User: The target is a DUF4999 domain-containing protein from Bacteroides.
Target sequence: MSAMIPFFSSCSDDDSVNEWDMSYVSLLPADYLRPTPSFTLKHVEEEGIEGSVEFQFMATTQKAVAQDINVNIDATCDGISADKINLTSKTAVIKANATASEPITLSITDWDELESIKGEANYTLRIKITGIESTATDVANAAYYQEIVLKISKSAERKKENVLLTNAKDWIFTFMEGVENPESNSVRRNRKQ
Starting binder, a nanobody: QVQLVESGGGLVQAGGSLRLSCAASGSDFFPLEMGWYRQAPGKQREVVATSFFDGYTKYADSVKGRFTISRDNDKNTVDLQMNNLKPEDTADYYCRARVIGENPNTEDYWGQGTQVTVSS

Here is the predicted structure of the unmutated complex.
Amino acid sequence: MSAMIPFFSSCSDDDSVNEWDMSYVSLLPADYLRPTPSFTLKHVEEEGIEGSVEFQFMATTQKAVAQDINVNIDATCDGISADKINLTSKTAVIKANATASEPITLSITDWDELESIKGEANYTLRIKITGIESTATDVANAAYYQEIVLKISKSAERKKENVLLTNAKDWIFTFMEGVENPESNSVRRNRKQ
Amino acid sequence: QVQLVESGGGLVQAGGSLRLSCAASGSDFFPLEMGWYRQAPGKQREVVATSFFDGYTKYADSVKGRFTISRDNDKNTVDLQMNNLKPEDTADYYCRARVIGENPNTEDYWGQGTQVTVSS
Repeated sequence: MSAMIPFFSSCSDDDSVNEWDMSYVSLLPADYLRPTPSFTLKHVEEEGIEGSVEFQFMATTQKAVAQDINVNIDATCDGISADKINLTSKTAVIKANATASEPITLSITDWDELESIKGEANYTLRIKITGIESTATDVANAAYYQEIVLKISKSAERKKENVLLTNAKDWIFTFMEGVENPESNSVRRNRKQ
Repeated sequence: QVQLVESGGGLVQAGGSLRLSCAASGSDFFPLEMGWYRQAPGKQREVVATSFFDGYTKYADSVKGRFTISRDNDKNTVDLQMNNLKPEDTADYYCRARVIGENPNTEDYWGQGTQVTVSS
């Protein structure tokens, strides 16, 4: 089966840049051959939150251009302050004649803001292009879906041990012999509070 | 390494509709852009519509409002719903994918085409 070689890349270029010859800048996970990850945090009551977010991404185009493209980037997550969201750079550079930038790493390791929030919660982290700068005339921002969306789930766990021991009003250890209140000893000792 | 297989072409009367489908198959590739091109007899191949992996779509002026491109990133398919077809839409329709593999070098792949004939 002969592949029909694209004809337009040289013939359809009518001595001017048309809208179909534009290079469009997008964001792409650095590990683009695998599914985009989601992240799980474990909130153990009174002990804190375990987990981290670390994610690499790059700026990419479907068509290289002859000049550098500087891609400005920001990341936000409702419920998490901006100073907790770390980017190794807020600018991704697609060098001349390349179709991808070096990776940028996003990380979140400080969860202090979430410790007072009880229970399970879900957060949506958004990585967006905020601007594109280039001397190239054949670069456009691919406008409508300029973001990567990452899900962060916080699960809640109780402090595991000694629930029975901390419920003293249900724990009737009769330190004398015999069961003093049958309805209270076996079951109430196991359920307290 | 990537193969594109088109389907859905055929003969239809003016004002009718057709839906073209293209499936990309292979290992270790990511389609950055998938789209539809067409070539009428004696004419140069022209772009009809493209869809980028992030949801951006673009249409030739001659088909805006009549054609709708849709993409399924999980299946690596791109479909073209063609409504209110006109005789001037008669052409061979080709699927194109611009992909990256394990190396981030962009490669182009083309399907073998599916014929659409719109009769008056």
Every structure and every outcome discussed here comes from computation, and no experiment has tested any of them.
Numbering runs sequentially along each chain. The first candidate carries F29Y and F53Y. In the binder's CDR1, Phe29 only grazes the target's Leu33; in CDR2, Phe53 packs against target Ser26 and Leu28. Say whether the pair raises predicted binding.

Advisor: It doesn't; predicted binding is lower, so the start remains the best design so far. Tyr29 grazes Leu33 as before, but Tyr53 makes only light contact with Leu27 and Leu28. The pose moves, and binder Asp54 loses its hydrogen bond to Ser26, though Thr106 now packs on Gln62. A polar hydroxyl may suit this greasy patch less well than plain phenylalanine, but the two mutations can't be separated.

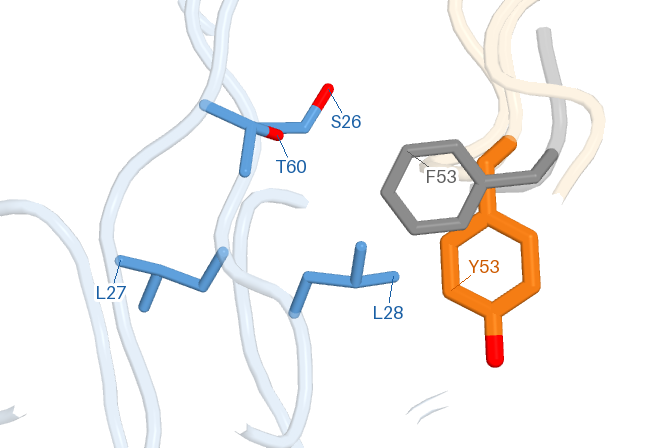
Close-up of F53Y, with the old side chain in gray, the new one in orange and target residues, including Ser26, Leu27 and Leu28, in blue. In every panel, a dashed line is a polar contact in that particular model; the text follows the consensus of the predictions, so the two can differ.

User: Take P104Y in CDR3. Pro104 gives a backbone hydrogen bond to target Thr99. Does the P104Y variant still hold onto the target as well as before?

Advisor: No, it is predicted to hold on far less well, and the mutation is dropped. The model can't place this candidate with confidence, so there are no new contacts to read. One possibility is that a stiff aromatic ring is hard to fit here.

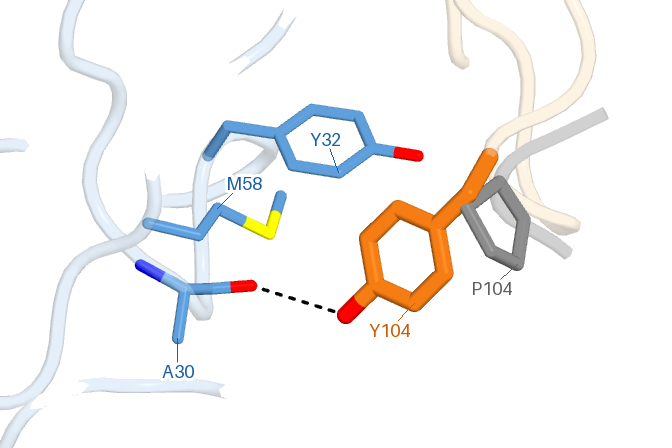
Close-up of P104Y near target Ala30, Tyr32 and Met58.

User: Say we engineered D28L and T106P into the binder. Asp28, in CDR1, brushes target Leu33; Thr106, in CDR3, lightly touches Thr61, Gln62 and Thr99. Gain, loss, or no real change in binding?

Advisor: Loss, and a large one by prediction; neither mutation is kept. Again the binder has no reliable placement. Proline stiffens a loop and lacks threonine's hydroxyl, which may hurt beside those polar residues, but D28L could equally be responsible.

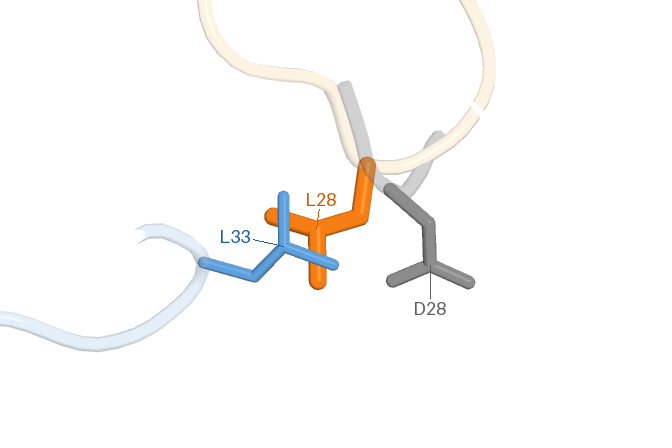
Close-up of D28L beside target Leu33, with the variant laid onto the earlier design's pose.

User: Next, Y56T with R98S. Tyr56 in CDR2 packs on target Tyr24 and Ala142, and Arg98 in CDR3 packs on Gln62. Say whether this double mutation raises predicted binding.

Advisor: It doesn't; the prediction is much weaker binding, and the best design so far is unchanged. No trustworthy pose emerges. Both mutations swap a large side chain for a small one, so lost contact surface is a likely cause, though the pair doesn't show which loss matters more.

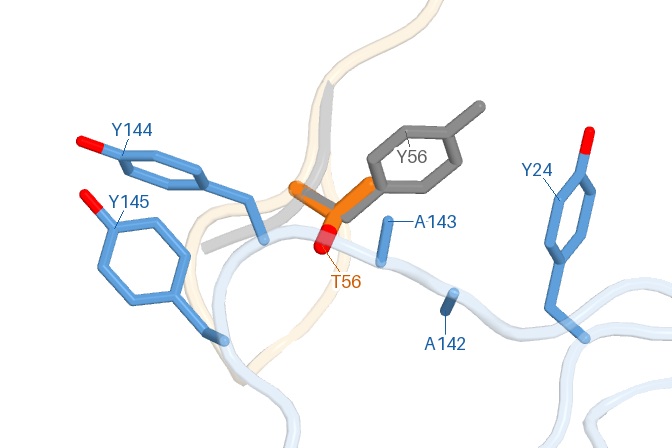
Close-up of Y56T, laid onto the earlier design's pose, with target residues including Tyr24, Ala142 and Tyr145.

User: Back to position 104, where proline offers only its backbone hydrogen bond to Thr99. Does the P104R variant still hold onto the target as well as before?

Advisor: Yes, and even better, according to the model. P104R is carried forward. Arg104 packs on target Tyr32 and Met58, while its backbone now hydrogen-bonds to Tyr32. The pose shifts, and binder Thr106 packs on Thr99. The likely gain is reach: arginine's long side chain covers target surface that proline's doesn't.

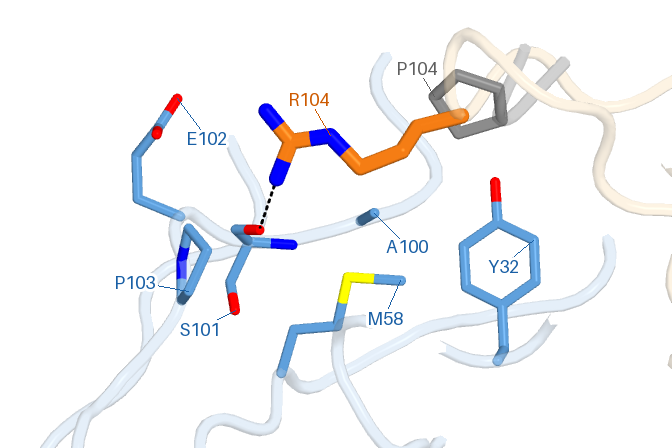
Close-up of P104R, with target Tyr32, Met58 and nearby residues from Ala100 to Pro103.

User: Say we engineered E33M into that design. Glu33 sits in CDR1 and packs on target Gln62. Gain, loss, or no real change in binding?

Advisor: Loss, the model predicts, so Glu33 stays for now. Met33 still packs on Gln62, but the pose shifts around it. Binder Tyr37 gains packing on Val17 and a hydrogen bond to Glu19, and Gln44 bonds to the backbone of Asp15. In exchange, Lys58 loses its bond to the backbone of Glu19, and Arg104's backbone loses Tyr32. The contacts cut both ways and don't clearly explain the drop.

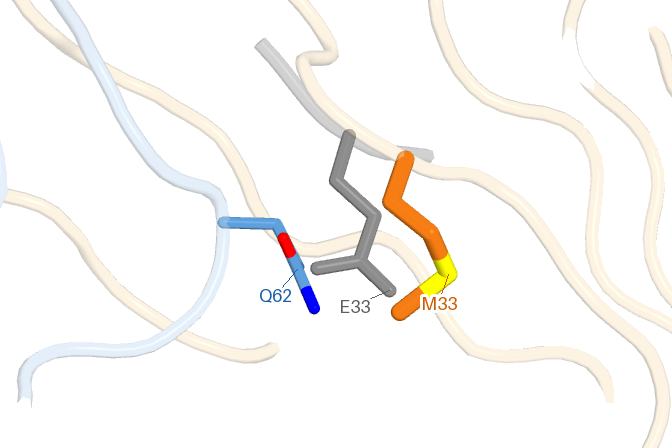
Close-up of E33M beside target Gln62.

User: Now F30I and R104H together. Phe30, in CDR1, packs on target Leu28 and Tyr32; Arg104 packs on Tyr32 and Met58. Say whether they raise predicted binding.

Advisor: They don't; predicted binding falls sharply, and Phe30 and Arg104 both stay. The candidate has no dependable pose. Isoleucine lacks the aromatic ring that lies against Tyr32, and histidine is shorter than arginine, so either could contribute.

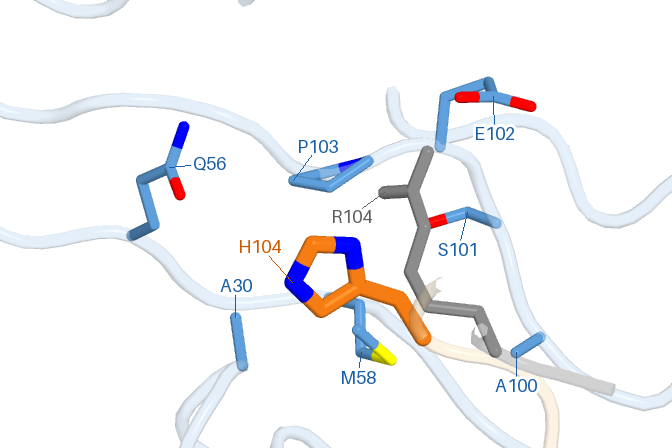
Close-up of R104H, with target residues including Ala30, Met58 and Ser101.

User: And F29V with K58V? Phe29 grazes Leu33, while Lys58, in CDR2, hydrogen-bonds to the backbone of target Glu19 and packs on Trp20 and Tyr24. Does this variant still hold onto the target as well as before?

Advisor: No, it is expected to hold on far less well, and both mutations are discarded. Its placement is too uncertain to interpret. Valine can't replace lysine's charge or its hydrogen bond, which makes K58V a plausible culprit, but F29V came along with it.

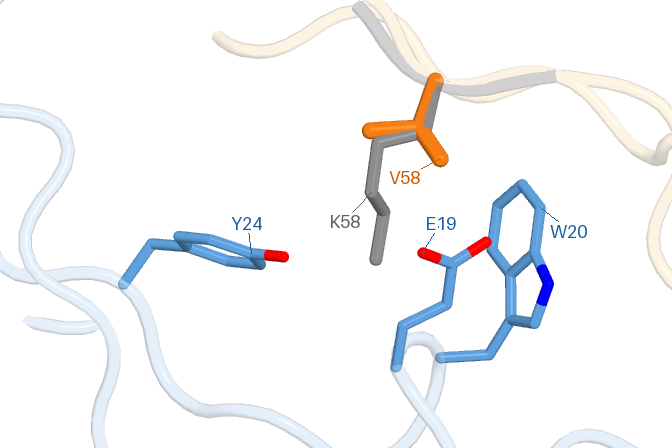
Close-up of K58V, laid onto the earlier design's pose, near target Glu19, Trp20 and Tyr24.

User: Say we engineered T106I into the binder. In the best design so far, Thr106 hydrogen-bonds to target Thr99 and packs on it. Gain, loss, or no real change in binding?

Advisor: Loss, predicted to be large, and this time from a single mutation. Thr106 stays. No confident placement comes back. Isoleucine has a similar branched shape but can't hydrogen-bond, so the hydroxyl probably matters here.

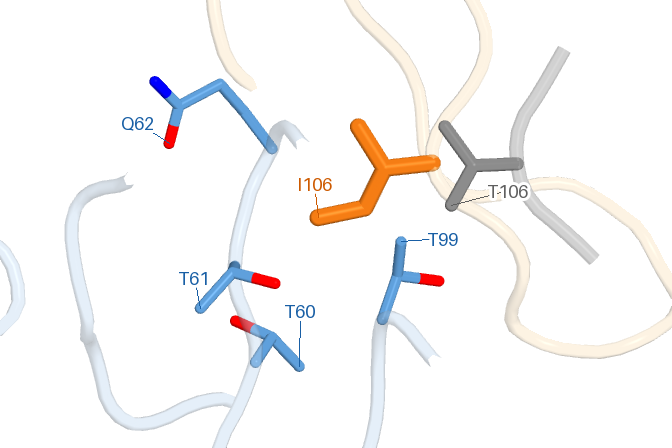
Close-up of T106I, with target Thr60, Thr61, Gln62 and Thr99.

User: Try E33M again, now with P31A. Pro31, in CDR1, has no steady target contact; Glu33 packs on Gln62. Say whether the pair raises predicted binding.

Advisor: It does, by the model's reckoning, and both mutations are carried forward. Met33 now packs on target Glu19 and Trp20 as well as Gln62. Tyr37 hydrogen-bonds to Asn18 and packs on Trp20. Val47 trades Trp20 for Asn18, Phe52 leaves Gln62, and Lys58 loses its bond to the Glu19 backbone. Methionine's greasy side chain plausibly suits Trp20, but E33M alone scored lower and P31A was never tried alone, so the credit belongs to the pair.

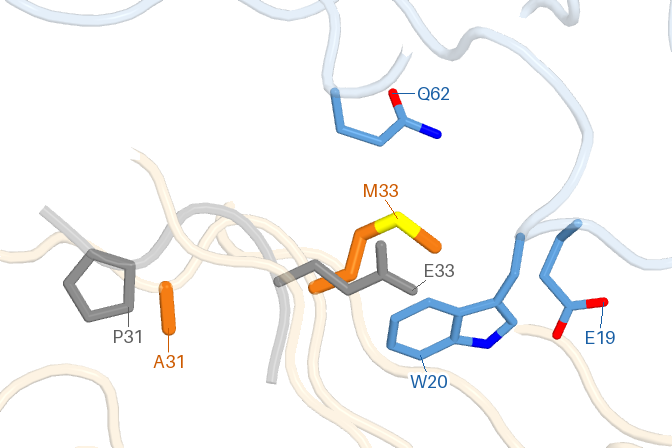
Close-up of E33M and P31A, with target Glu19, Trp20 and Gln62.

User: Next, F30L and D54N. Phe30 packs on Leu28 and Tyr32; Asp54, in CDR2, hydrogen-bonds to target Ser26. Does the double variant still hold onto the target as well as before?

Advisor: No, much less well, the model predicts; neither mutation is kept. Leu30 only skims Tyr32 and Leu33, and Asn54 only skims Ser26 and Tyr145. The pose shifts: Leu32 comes off Gln62, Tyr37 loses its bond to Asn18, and Phe53 no longer packs on Ser26. Asp28 gains packing on Leu33. Losing the aromatic ring at position 30 may matter, but D54N shares the blame.

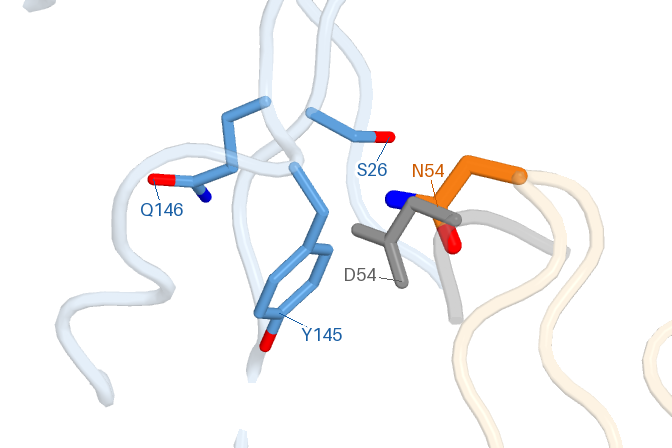
Close-up of D54N, with target Ser26, Tyr145 and Gln146.

User: Say we engineered D28N and Y59E into the binder. Asp28 brushes Leu33, and Tyr59, beside CDR2, has no steady contact with the target. Gain, loss, or no real change in binding?

Advisor: No real change is predicted, so the best design so far stands without them. Asn28 brushes Leu33 just as Asp28 did, and Glu59 also lacks a steady contact. Binder Arg98 gains a hydrogen bond to Gln62. The flat result fits two positions that contribute little direct contact.

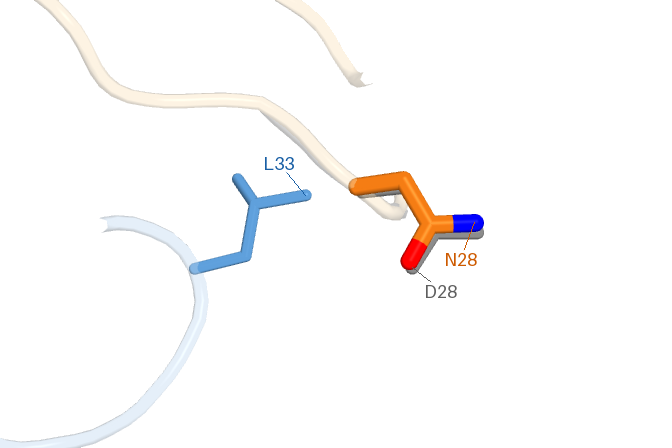
Close-up of D28N beside target Leu33.

User: Now D54Y with E102R. Asp54 hydrogen-bonds to Ser26; Glu102, in CDR3, packs on target Leu33. Say whether this pair raises predicted binding.

Advisor: It does, in the model, and both mutations are carried forward. Tyr54 gives up the hydrogen bond but packs on Ser26 and Gln146, while Arg102 only lightly touches Tyr32 and Leu33. The larger side chain at 54 probably helps by covering more of the target, though E102R may contribute too.

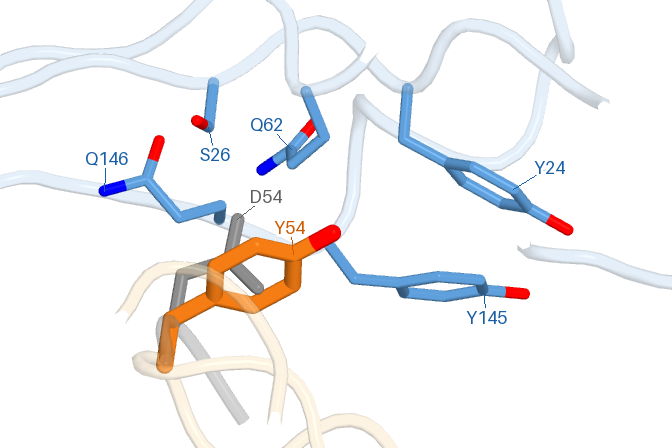
Close-up of D54Y, with target residues including Ser26, Tyr145 and Gln146.

User: Then F53L and I100R. Phe53 packs on Ser26 and Leu28, and Ile100, in CDR3, packs on target Tyr32. Does this variant still hold onto the target as well as before?

Advisor: No, it is predicted to hold on less well, and Phe53 and Ile100 stay. Arg100 looks busy: it packs on Tyr32 and hydrogen-bonds to Thr99 and to the backbones of Thr61 and Thr99. But Leu53 makes only light contacts, the pose shifts, Met33 leaves Glu19, Val47 leaves Asn18, and Tyr54 swaps its packing on Ser26 for a bond to the Leu27 backbone. New hydrogen bonds evidently don't guarantee a better prediction.

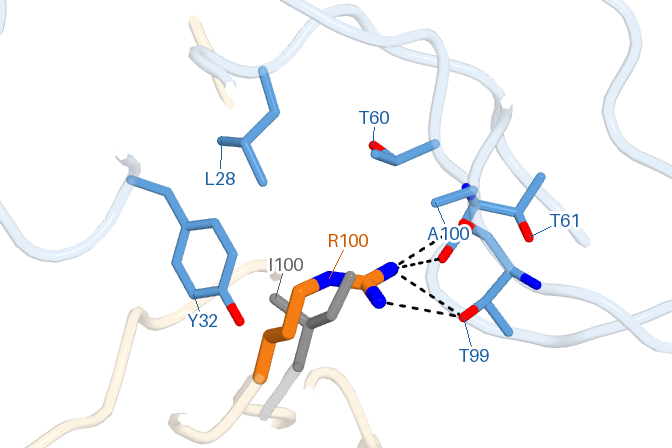
Close-up of I100R, with target residues including Tyr32, Thr61 and Thr99.

User: Say we engineered T50S and K58R, both in CDR2, into the binder. Thr50 hydrogen-bonds to and packs on target Glu19 and Trp20; Lys58 forms a salt bridge with Asp15 and packs on Glu19. Gain, loss, or no real change in binding?

Advisor: No real change, by prediction, and neither is adopted. Ser50 keeps both hydrogen bonds but packs only on Glu19. Arg58 packs on Glu19 and bonds to Tyr24 and the Asp14 backbone. Tyr54 gains packing on Ala142, while Phe52 leaves Glu19. Both swaps are conservative, keeping a hydroxyl at 50 and a positive charge at 58, which may be why little changes.

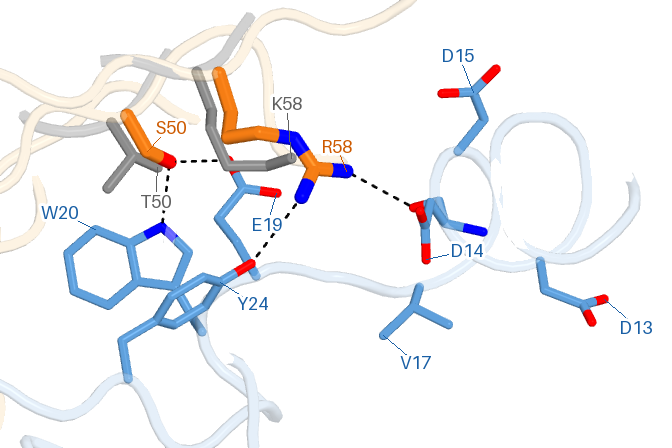
Close-up of K58R and T50S, with target residues including Asp14, Asp15, Glu19 and Trp20.

User: What about R104K? Arg104 packs on Tyr32 and Met58, and its backbone hydrogen-bonds to Thr99. Say whether R104K raises predicted binding.

Advisor: It doesn't; predicted binding is flat, and Arg104 remains. Lys104 keeps the packing on Met58 and the backbone bond to Thr99, losing only Tyr32. Another long, positively charged side chain seems to do much the same job.

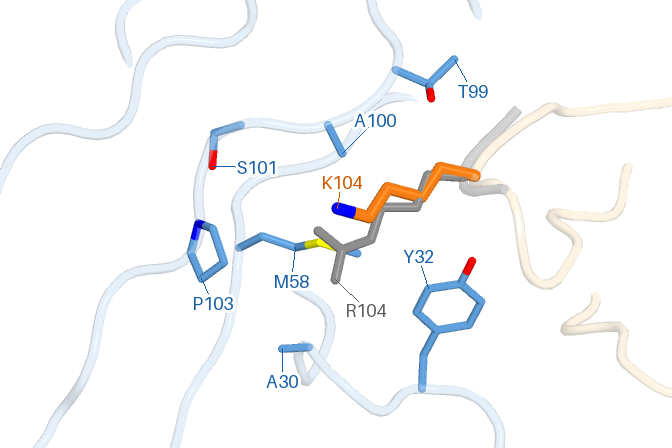
Close-up of R104K, with target residues including Tyr32, Met58 and Thr99.

User: And R96F, in CDR3, where Arg96 packs on target Trp20? Does the variant still hold onto the target as well as before?

Advisor: No, it is predicted to hold on less well, so Arg96 stays. Phe96 finds no steady target contact, and the pose shifts. Met33 loses Glu19 and Trp20, and Tyr37 loses Trp20. Val47 and Lys58 pack on Trp20 instead, and Phe52 on Gln62. Phenylalanine is shorter and uncharged, and apparently can't stand in for arginine.

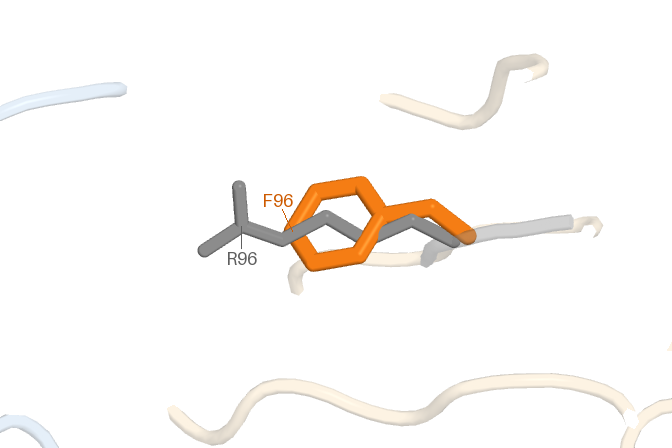
Close-up of R96F, with the old binder laid onto the new pose and no target residue near enough to be drawn.

User: So which design comes out best overall?

Advisor: The one carrying P31A, E33M, D54Y, E102R and P104R, predicted to bind far better than the start.
Final binder: QVQLVESGGGLVQAGGSLRLSCAASGSDFFALMMGWYRQAPGKQREVVATSFFYGYTKYADSVKGRFTISRDNDKNTVDLQMNNLKPEDTADYYCRARVIGRNRNTEDYWGQGTQVTVSS

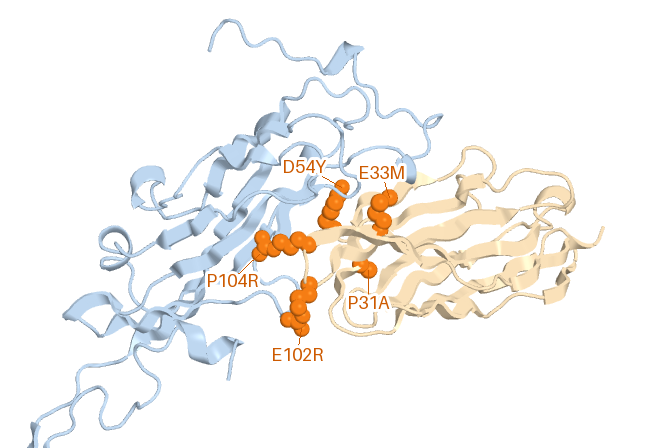
The whole final complex, with the target in pale blue, the binder in pale orange and the side chains that differ from the start as orange spheres.

User: What does this target want from a binder?

Advisor: The predictions favor aromatic side chains facing the patch around Ser26, Leu28 and Tyr32. Keep Phe30 and Phe53: every replacement tried at either position came out worse, though always alongside another mutation. Tyrosine at 54 looks useful beside them, with E102R sharing the credit.

Around Asp15, Glu19 and Trp20, they favor positive charge at 58, where lysine and arginine look interchangeable, and a small hydroxyl residue at 50. Arg96 should stay against Trp20. Met33 is favored only together with Ala31.

Along the Met58 and Thr99 edge, position 104 wants a long, positively charged side chain, and Thr106 should keep its hydroxyl. Tyr56 and Arg98 are best left large, though they were only tested together.

What to avoid is tyrosine at 104, isoleucine at 106 and phenylalanine at 96, each of which lowered predicted binding alone. Valine at 58 and proline at 106 are also poor bets, with less certainty because each had a partner. Positions 28 and 59 tolerate some polar change, but that gains nothing in the predictions.